A serine at the tip of a helix is the landmark of this site, with a nonpolar stretch beside it and charged residues around the rim. It belongs to the target, an anti-sigma factor antagonist from Bacillota.

Target sequence: MNISSQKQGADLYIYLSGELDEYNASLVRDKVDALIDANISSERVIVNLAGVKFMDSTGIGFLIGRYKKLKRCSTPMYIQEPNLNADKILNISGIYSLIPKL

Starting 70-residue minibinder: MPNLTPEEKIIEKILKRGSKPDIRELLKKYPPEEVKRKALEFARRTGREGFEEFGEDLLDFLIERVKKEQ

Modelled complex:
Amino acid sequence: MNISSQKQGADLYIYLSGELDEYNASLVRDKVDALIDANISSERVIVNLAGVKFMDSTGIGFLIGRYKKLKRCSTPMYIQEPNLNADKILNISGIYSLIPKL
Amino acid sequence: MPNLTPEEKIIEKILKRGSKPDIRELLKKYPPEEVKRKALEFARRTGREGFEEFGEDLLDFLIERVKKEQ
């Protein structure tokens, strides 16, 4: 699982690549939370899933946890470019009503 | 998973894909705290040791969504 980020203007983009499951979610959380903390002045945080090959319900919990963290900072969070399988899982959970897809 | 009860099959779907309709079915039978306990116990029993933190956030979200439908 690889994680990278880029600031574009006031927006923080976080790129996830690999699998997002219970075996790596804690490491991914630690790295993503560090990126958020290092960029606390960002006006929006966008989590890009283009590189995520596999995601299960652990990934949904992961995204909700990041949403709760960002909500305490009043920072909007968005999801970008899930593949077809991830999009189906995210949609059936109802998460897009909480974390919009761009 | 051989030998899953119908209830355990519902829990498995929730834990695999975060299904709101499936957690709605459990909430017809059990209060929210018991649904969470049952789902997290199933996850531990079936070897999903890293799930608990993320599963609790997922389950809280799903339960809240079902409650808002009422």

None of these binders has been made or assayed, so structures and binding effects alike are predictions. Every replacement is in the binder, and each mutant is built on and compared with the current lead, initially the starting design.

## Mutant 1: S19F/L62R

Loop residue Ser19 grazes target Ile92, and Leu62 in helix 4 rests on target Ser93. With both replaced, predicted binding is much weaker. Phe19 finds no lasting partner, Arg62 hydrogen-bonds to the Ser93 backbone, and polar links to target Asp56, Ser57 and Thr58 disappear, suggesting a shifted binder.

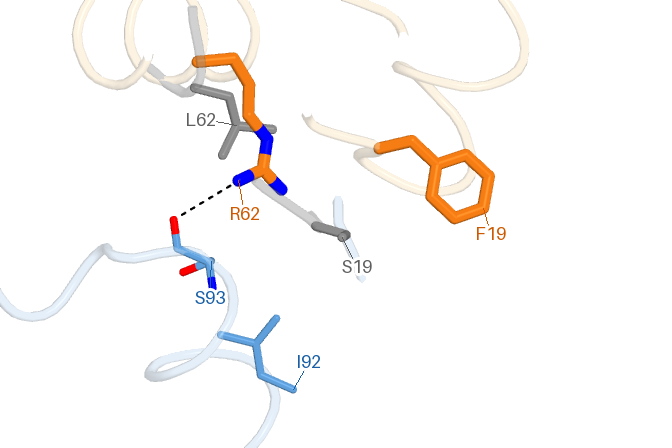
S19F/L62R near target Ile92 and Ser93, with old side chains gray, new ones orange and target residues blue. Each close-up shows one of several predicted models, with close polar atoms joined by dashes; a bond that most other predictions lack is treated as absent in the text.

## Mutant 2: D22A

Asp22, in helix 2, has no regular contact with the target. The mutant ranks about the same and is not kept. Ala22 has none either, which probably explains the indifference.

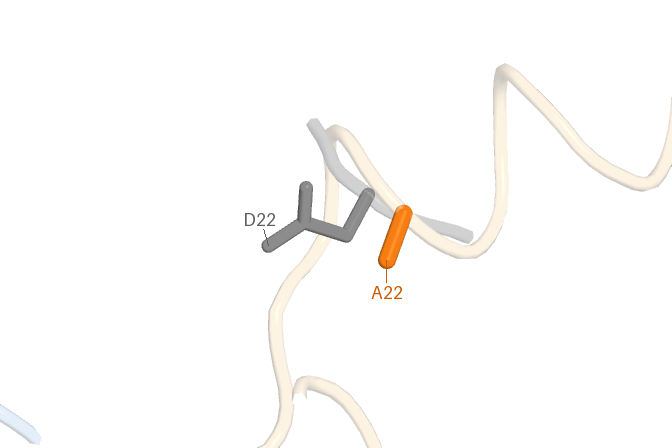
D22A, with no target residue near enough to draw.

## Mutant 3: R65Y

Arg65 in helix 4 lies against target Gly94 and hydrogen-bonds to target Ser97. Predicted binding hardly moves, and the current lead stays. Tyr65 keeps only the Gly94 contact, so the hydrogen bond seems dispensable.

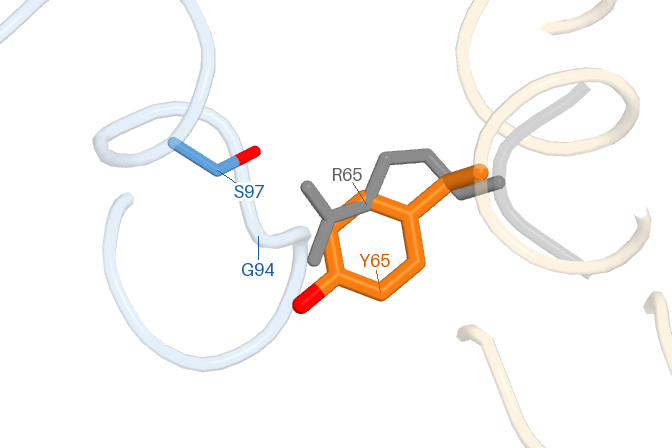
R65Y beside target Gly94 and Ser97.

## Mutant 4: R48E/F54Y

Loop residue Arg48 forms salt bridges with target Glu22 and Asp56, while Phe54 in helix 4 nestles among target Ala25, Arg29, Gly61 and Phe62. This pair ranks far worse. No reliable docking emerges; charge repulsion or a buried hydroxyl could be responsible.

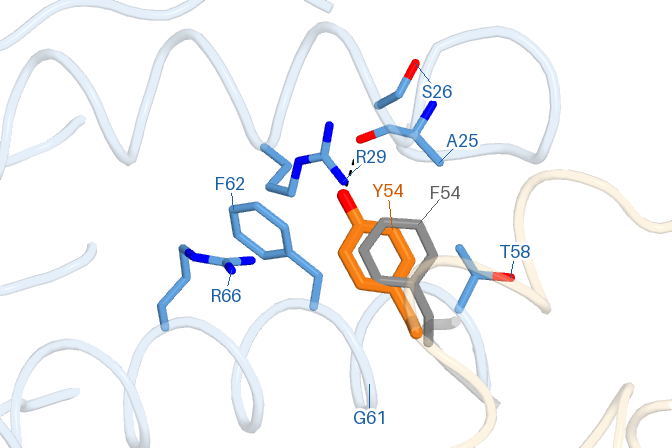
F54Y among target Ala25, Arg29, Gly61 and Phe62.

## Mutant 5: R48L/D57Y

Arg48 pairs with those target acids, and Asp57 in helix 4 with target Lys68. Replacing both is predicted to diminish binding sharply. The binder's placement becomes uncertain, perhaps because the salt bridges go or tyrosine is too bulky.

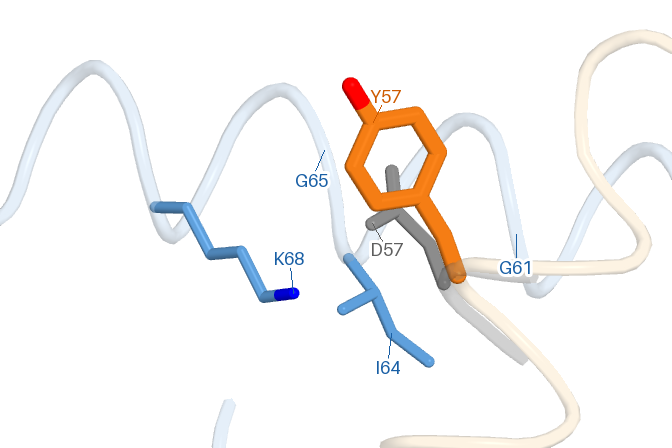
D57Y laid onto the earlier pose, near target Gly61, Ile64 and Lys68.

## Mutant 6: E53Y/R65N

Glu53 in helix 4 forms a salt bridge with target Arg29; Arg65 meets target Gly94 and Ser97. Here predicted binding is weaker. Tyr53 holds nothing steadily, and Asn65 only brushes target Ser93 and Gly94. Since position 65 tolerates tyrosine, the lost salt bridge is the likelier cause.

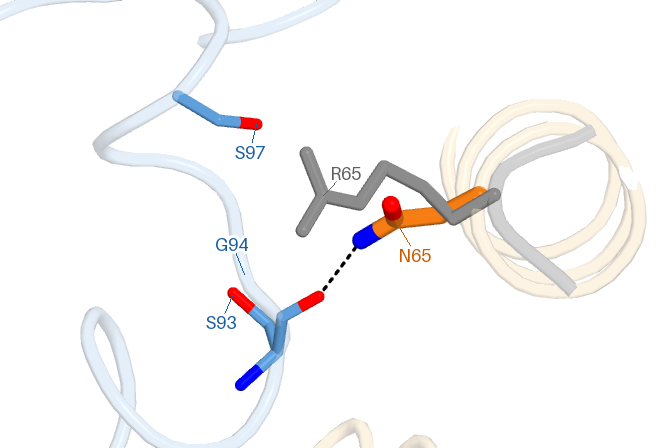
R65N beside target Ser93, Gly94 and Ser97.

## Mutant 7: L58F

Leu58, in helix 4, leans on target Ile60. The replacement is predicted to boost binding, and this mutant becomes the current lead. Phe58 covers target Ser57 as well as Ile60, so the larger ring plausibly fills spare room. The backbone of binder Gly47 also gains a hydrogen bond to target Tyr23.

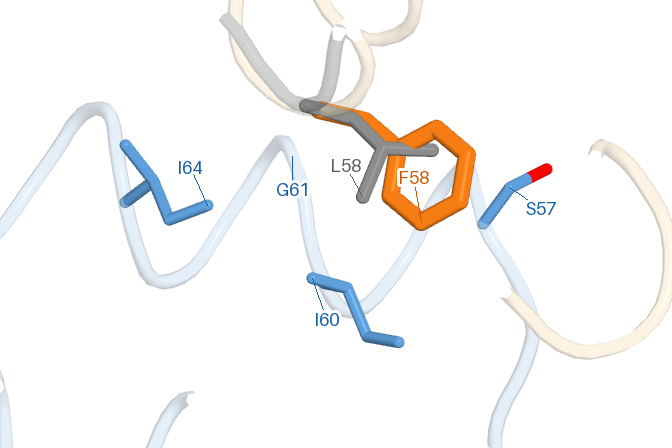
L58F with target Ser57, Ile60, Gly61 and Ile64.

## Mutant 8: L15I/D57K

Leu15 in helix 1 hydrogen-bonds through its backbone to target Ser57, and binder Asp57 touches target Gly61, Ile64 and Lys68. The mutant ranks far worse, with no dependable binding mode. Lysine facing Lys68 would be repulsive, though branched isoleucine might also disturb helix 1.

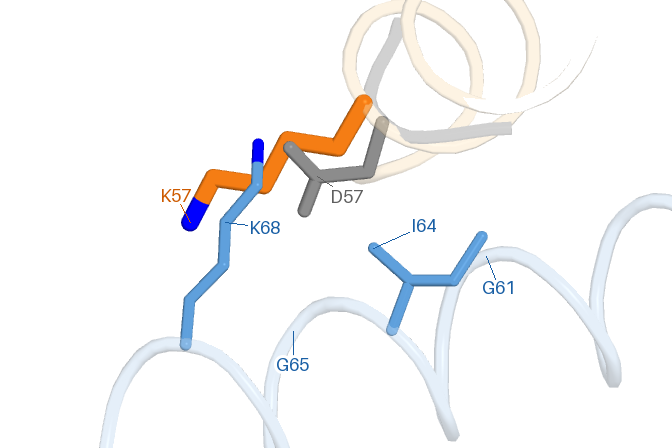
D57K laid onto the earlier pose, near target Gly61, Ile64 and Lys68.

## Mutant 9: K16R

Lys16 in helix 1 just reaches target Asp56 and Ser57. The ranking is essentially unchanged, so the current lead stands. Arg16 offers the same charge and glancing contacts, apparently adding nothing.

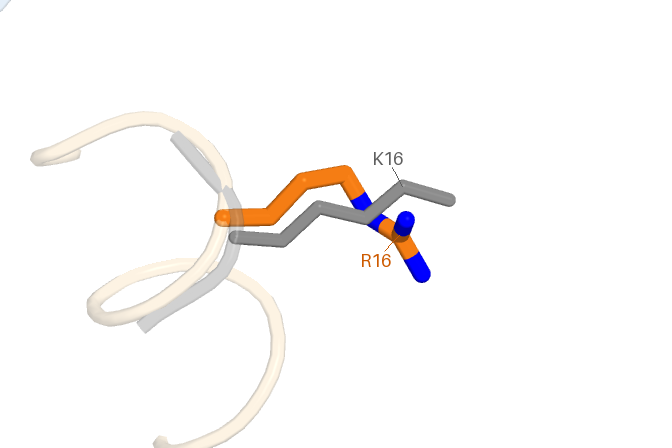
K16R, with no target residue within drawing distance.

## Mutant 10: D57S/F58R

Asp57 pairs with target Lys68, and Phe58 covers target Ser57 and Ile60. Predicted binding is far weaker after these replacements. The complex is too uncertain to read, but losing a salt bridge and pushing a charge against isoleucine could both hurt.

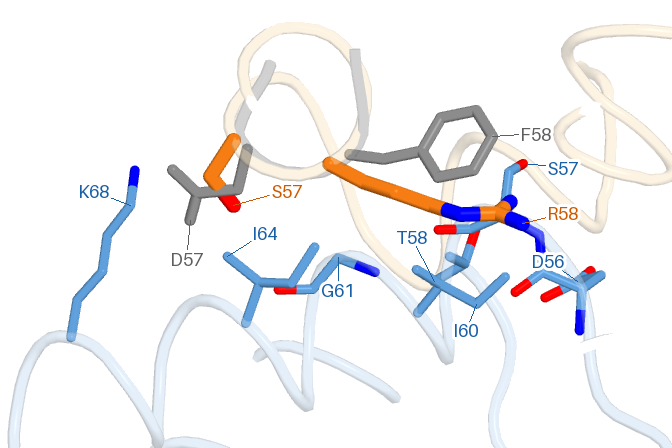
D57S/F58R laid onto the earlier pose, near target Ser57, Ile60 and Lys68.

## Mutant 11: R48K/F61N

Arg48 engages target Glu22 and Asp56, while Phe61 in helix 4 sits on target Ile64, Gly94, Ile95 and Leu98. The combination ranks far worse and has no trustworthy placement. Lysine preserves the charge, so suspicion falls mainly on polar asparagine facing a greasy patch.

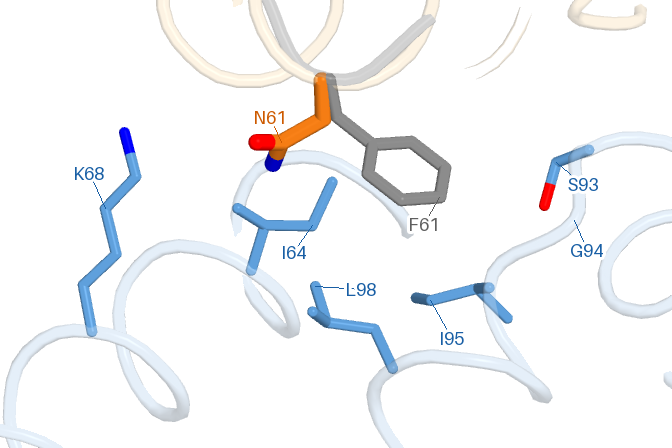
F61N laid onto the earlier pose, near target Ile64, Ile95 and Leu98.

## Mutant 12: G18A/R48F

Loop residue Gly18 has no steady partner; Arg48 holds its salt bridges and hydrogen-bonds to target Ser57 and Thr58. Predicted binding is stronger, and both replacements enter the current lead. Ala18 meets target Ser93, while Phe48 merely skims target Asp56, Ser57 and Thr58. Binder Leu15 and Lys20 gain hydrogen bonds to the backbones of target Ser57 and Ile92, respectively. This reseating may outweigh the lost salt bridges, but neither replacement can be credited alone.

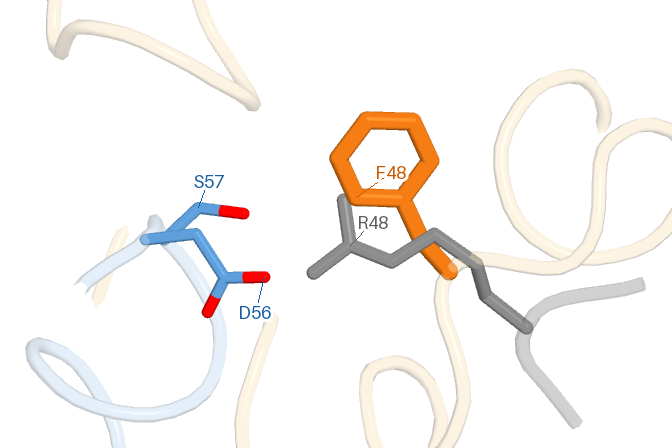
R48F near target Asp56 and Ser57, with the old binder laid onto the new pose.

## Mutant 13: K20T/E49L

Lys20 in helix 2 contacts target Ile92 and Ser93, and loop residue Glu49 lies against the like-charged target Asp21. This mutant ranks worse. Thr20 lets go of the target, while Leu49 retains the Asp21 contact and a backbone hydrogen bond to target Thr58. Losing the lysine's reach may cost more than relieving the repulsion gains.

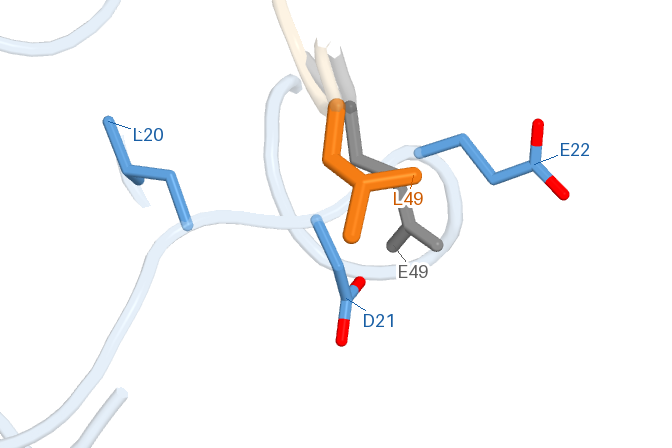
E49L beside target Leu20, Asp21 and Glu22.

## Mutant 14: K16R/L40F

Lys16 now grazes target Met55, Asp56 and Ile89, and Leu40 in helix 3 has no lasting target contact. Together the replacements are predicted to boost binding, and both are carried forward. Arg16 grazes the same residues and Phe40 stays off the target, so contacts do not explain the gain. Better packing within the binder is one possibility.

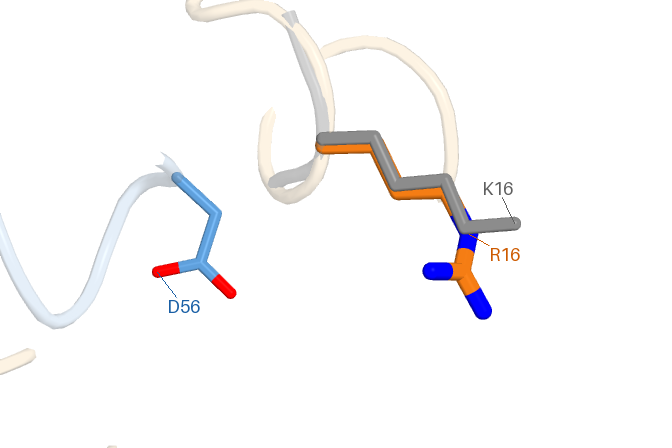
K16R near target Asp56.

## Mutant 15: R65A

Arg65 still meets target Gly94 and Ser97. Trimming it leaves predicted binding about level, and the current lead is retained. Ala65 loses these contacts, and binder Lys20 its hydrogen bond to target Ile92, implying that they contribute little.

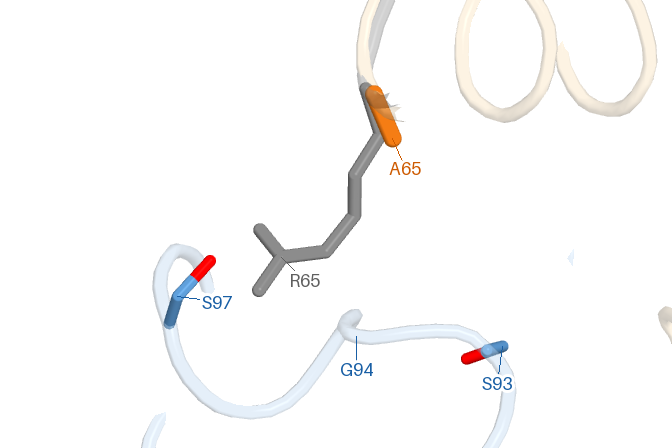
R65A beside target Ser93, Gly94 and Ser97.

## Mutant 16: D57H/F61M

Asp57 bridges to target Lys68, and Phe61 covers the patch around target Ile95. Predicted binding is much weaker, with no settled docking. Histidine lacks the negative charge, and flexible methionine may substitute poorly for a flat ring.

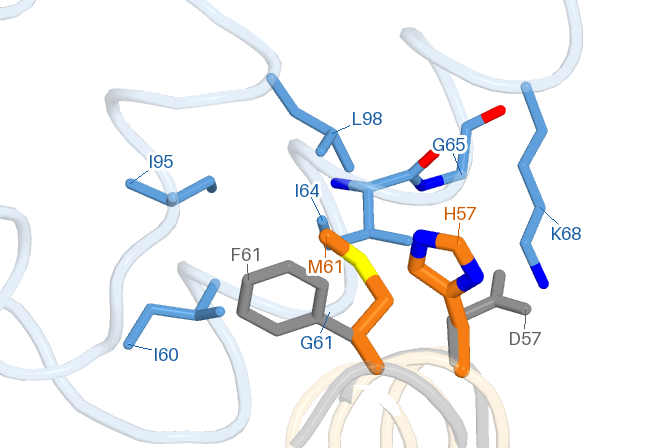
D57H/F61M laid onto the earlier pose, near target Ile64, Lys68, Ile95 and Leu98.

## Mutant 17: G50Y/F51H

Loop residue Gly50 lightly touches target Asp21, Glu22, Ala25 and Thr58; Phe51 in helix 4 rests on target Ser57. The pair is predicted to diminish binding. Tyr50 makes only faint contacts, His51 moves to target Ala25, and binder Glu49 loses its backbone hydrogen bond to target Thr58. The added bulk may distort the loop.

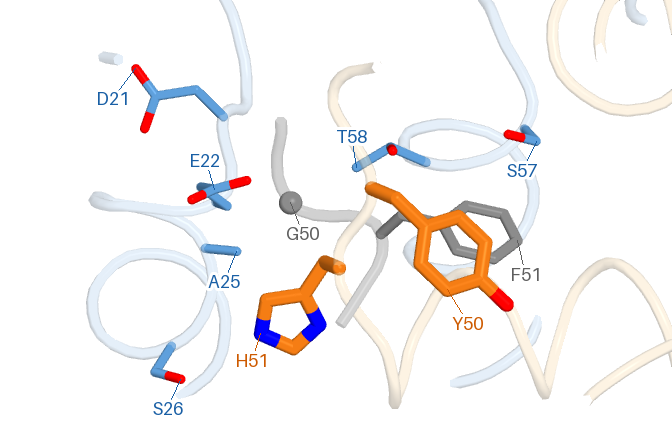
G50Y/F51H among target Glu22, Ala25, Ser57 and Thr58.

## Mutant 18: F54L/D57L

Phe54 sits among target Leu20, Ala25, Arg29, Thr58, Gly61 and Phe62, and Asp57 pairs with target Lys68. The double leucine mutant ranks far worse. Its position cannot be modelled confidently; an underfilled pocket and a missing salt bridge are both plausible causes.

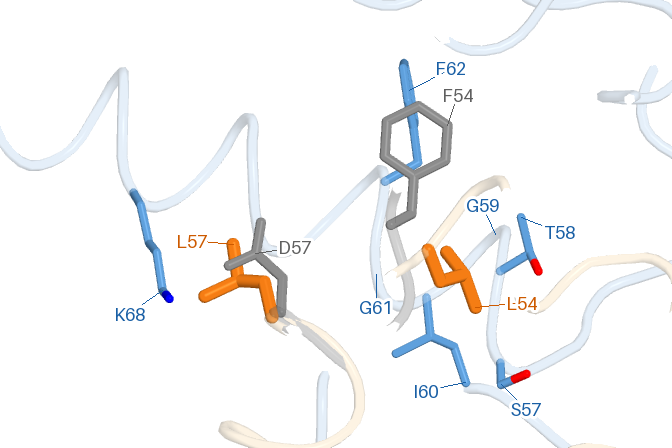
F54L/D57L laid onto the earlier pose, near target Thr58, Gly61, Phe62 and Lys68.

## The final design and what the target wants

The best design is mutant 14, which carries K16R/G18A/L40F/R48F/L58F and ranks far better than the start, with a confidently predicted interface.

Final sequence: MPNLTPEEKIIEKILRRASKPDIRELLKKYPPEEVKRKAFEFARRTGFEGFEEFGEDFLDFLIERVKKEQ

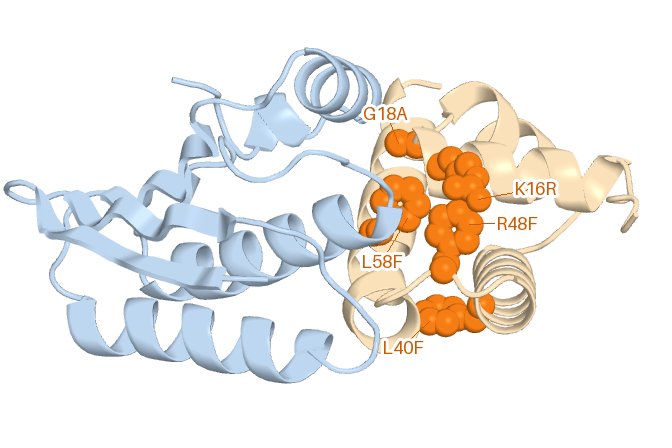
The final complex, with the target pale blue, the binder pale orange and side chains that differ from the start as orange spheres.

The predictions favor an aromatic face on binder helix 4: Phe54 in the pocket by target Phe62, Phe58 over target Ser57 and Ile60, and Phe61 on target Ile64, Ile95 and Leu98. Of these, only Phe58 is supported by a single replacement. Alongside the rings, they favor acids, with binder Glu53 facing target Arg29 and binder Asp57 facing target Lys68. Every mutant lacking Asp57 ranks far worse, although each carries a second change.

At the edges, the favored binder has a small Ala18 and a long Lys20 against target Ser93, plus backbone hydrogen bonds from Leu15 and Glu49 to target Ser57 and Thr58. Binder positions 22 and 65 look tolerant, and position 48 can do without its charge, at least as phenylalanine alongside Ala18. The predictions argue against smaller or more polar substitutes for the central rings, against removing the paired acids, and against remodelling the Gly50 and Phe51 turn into helix 4.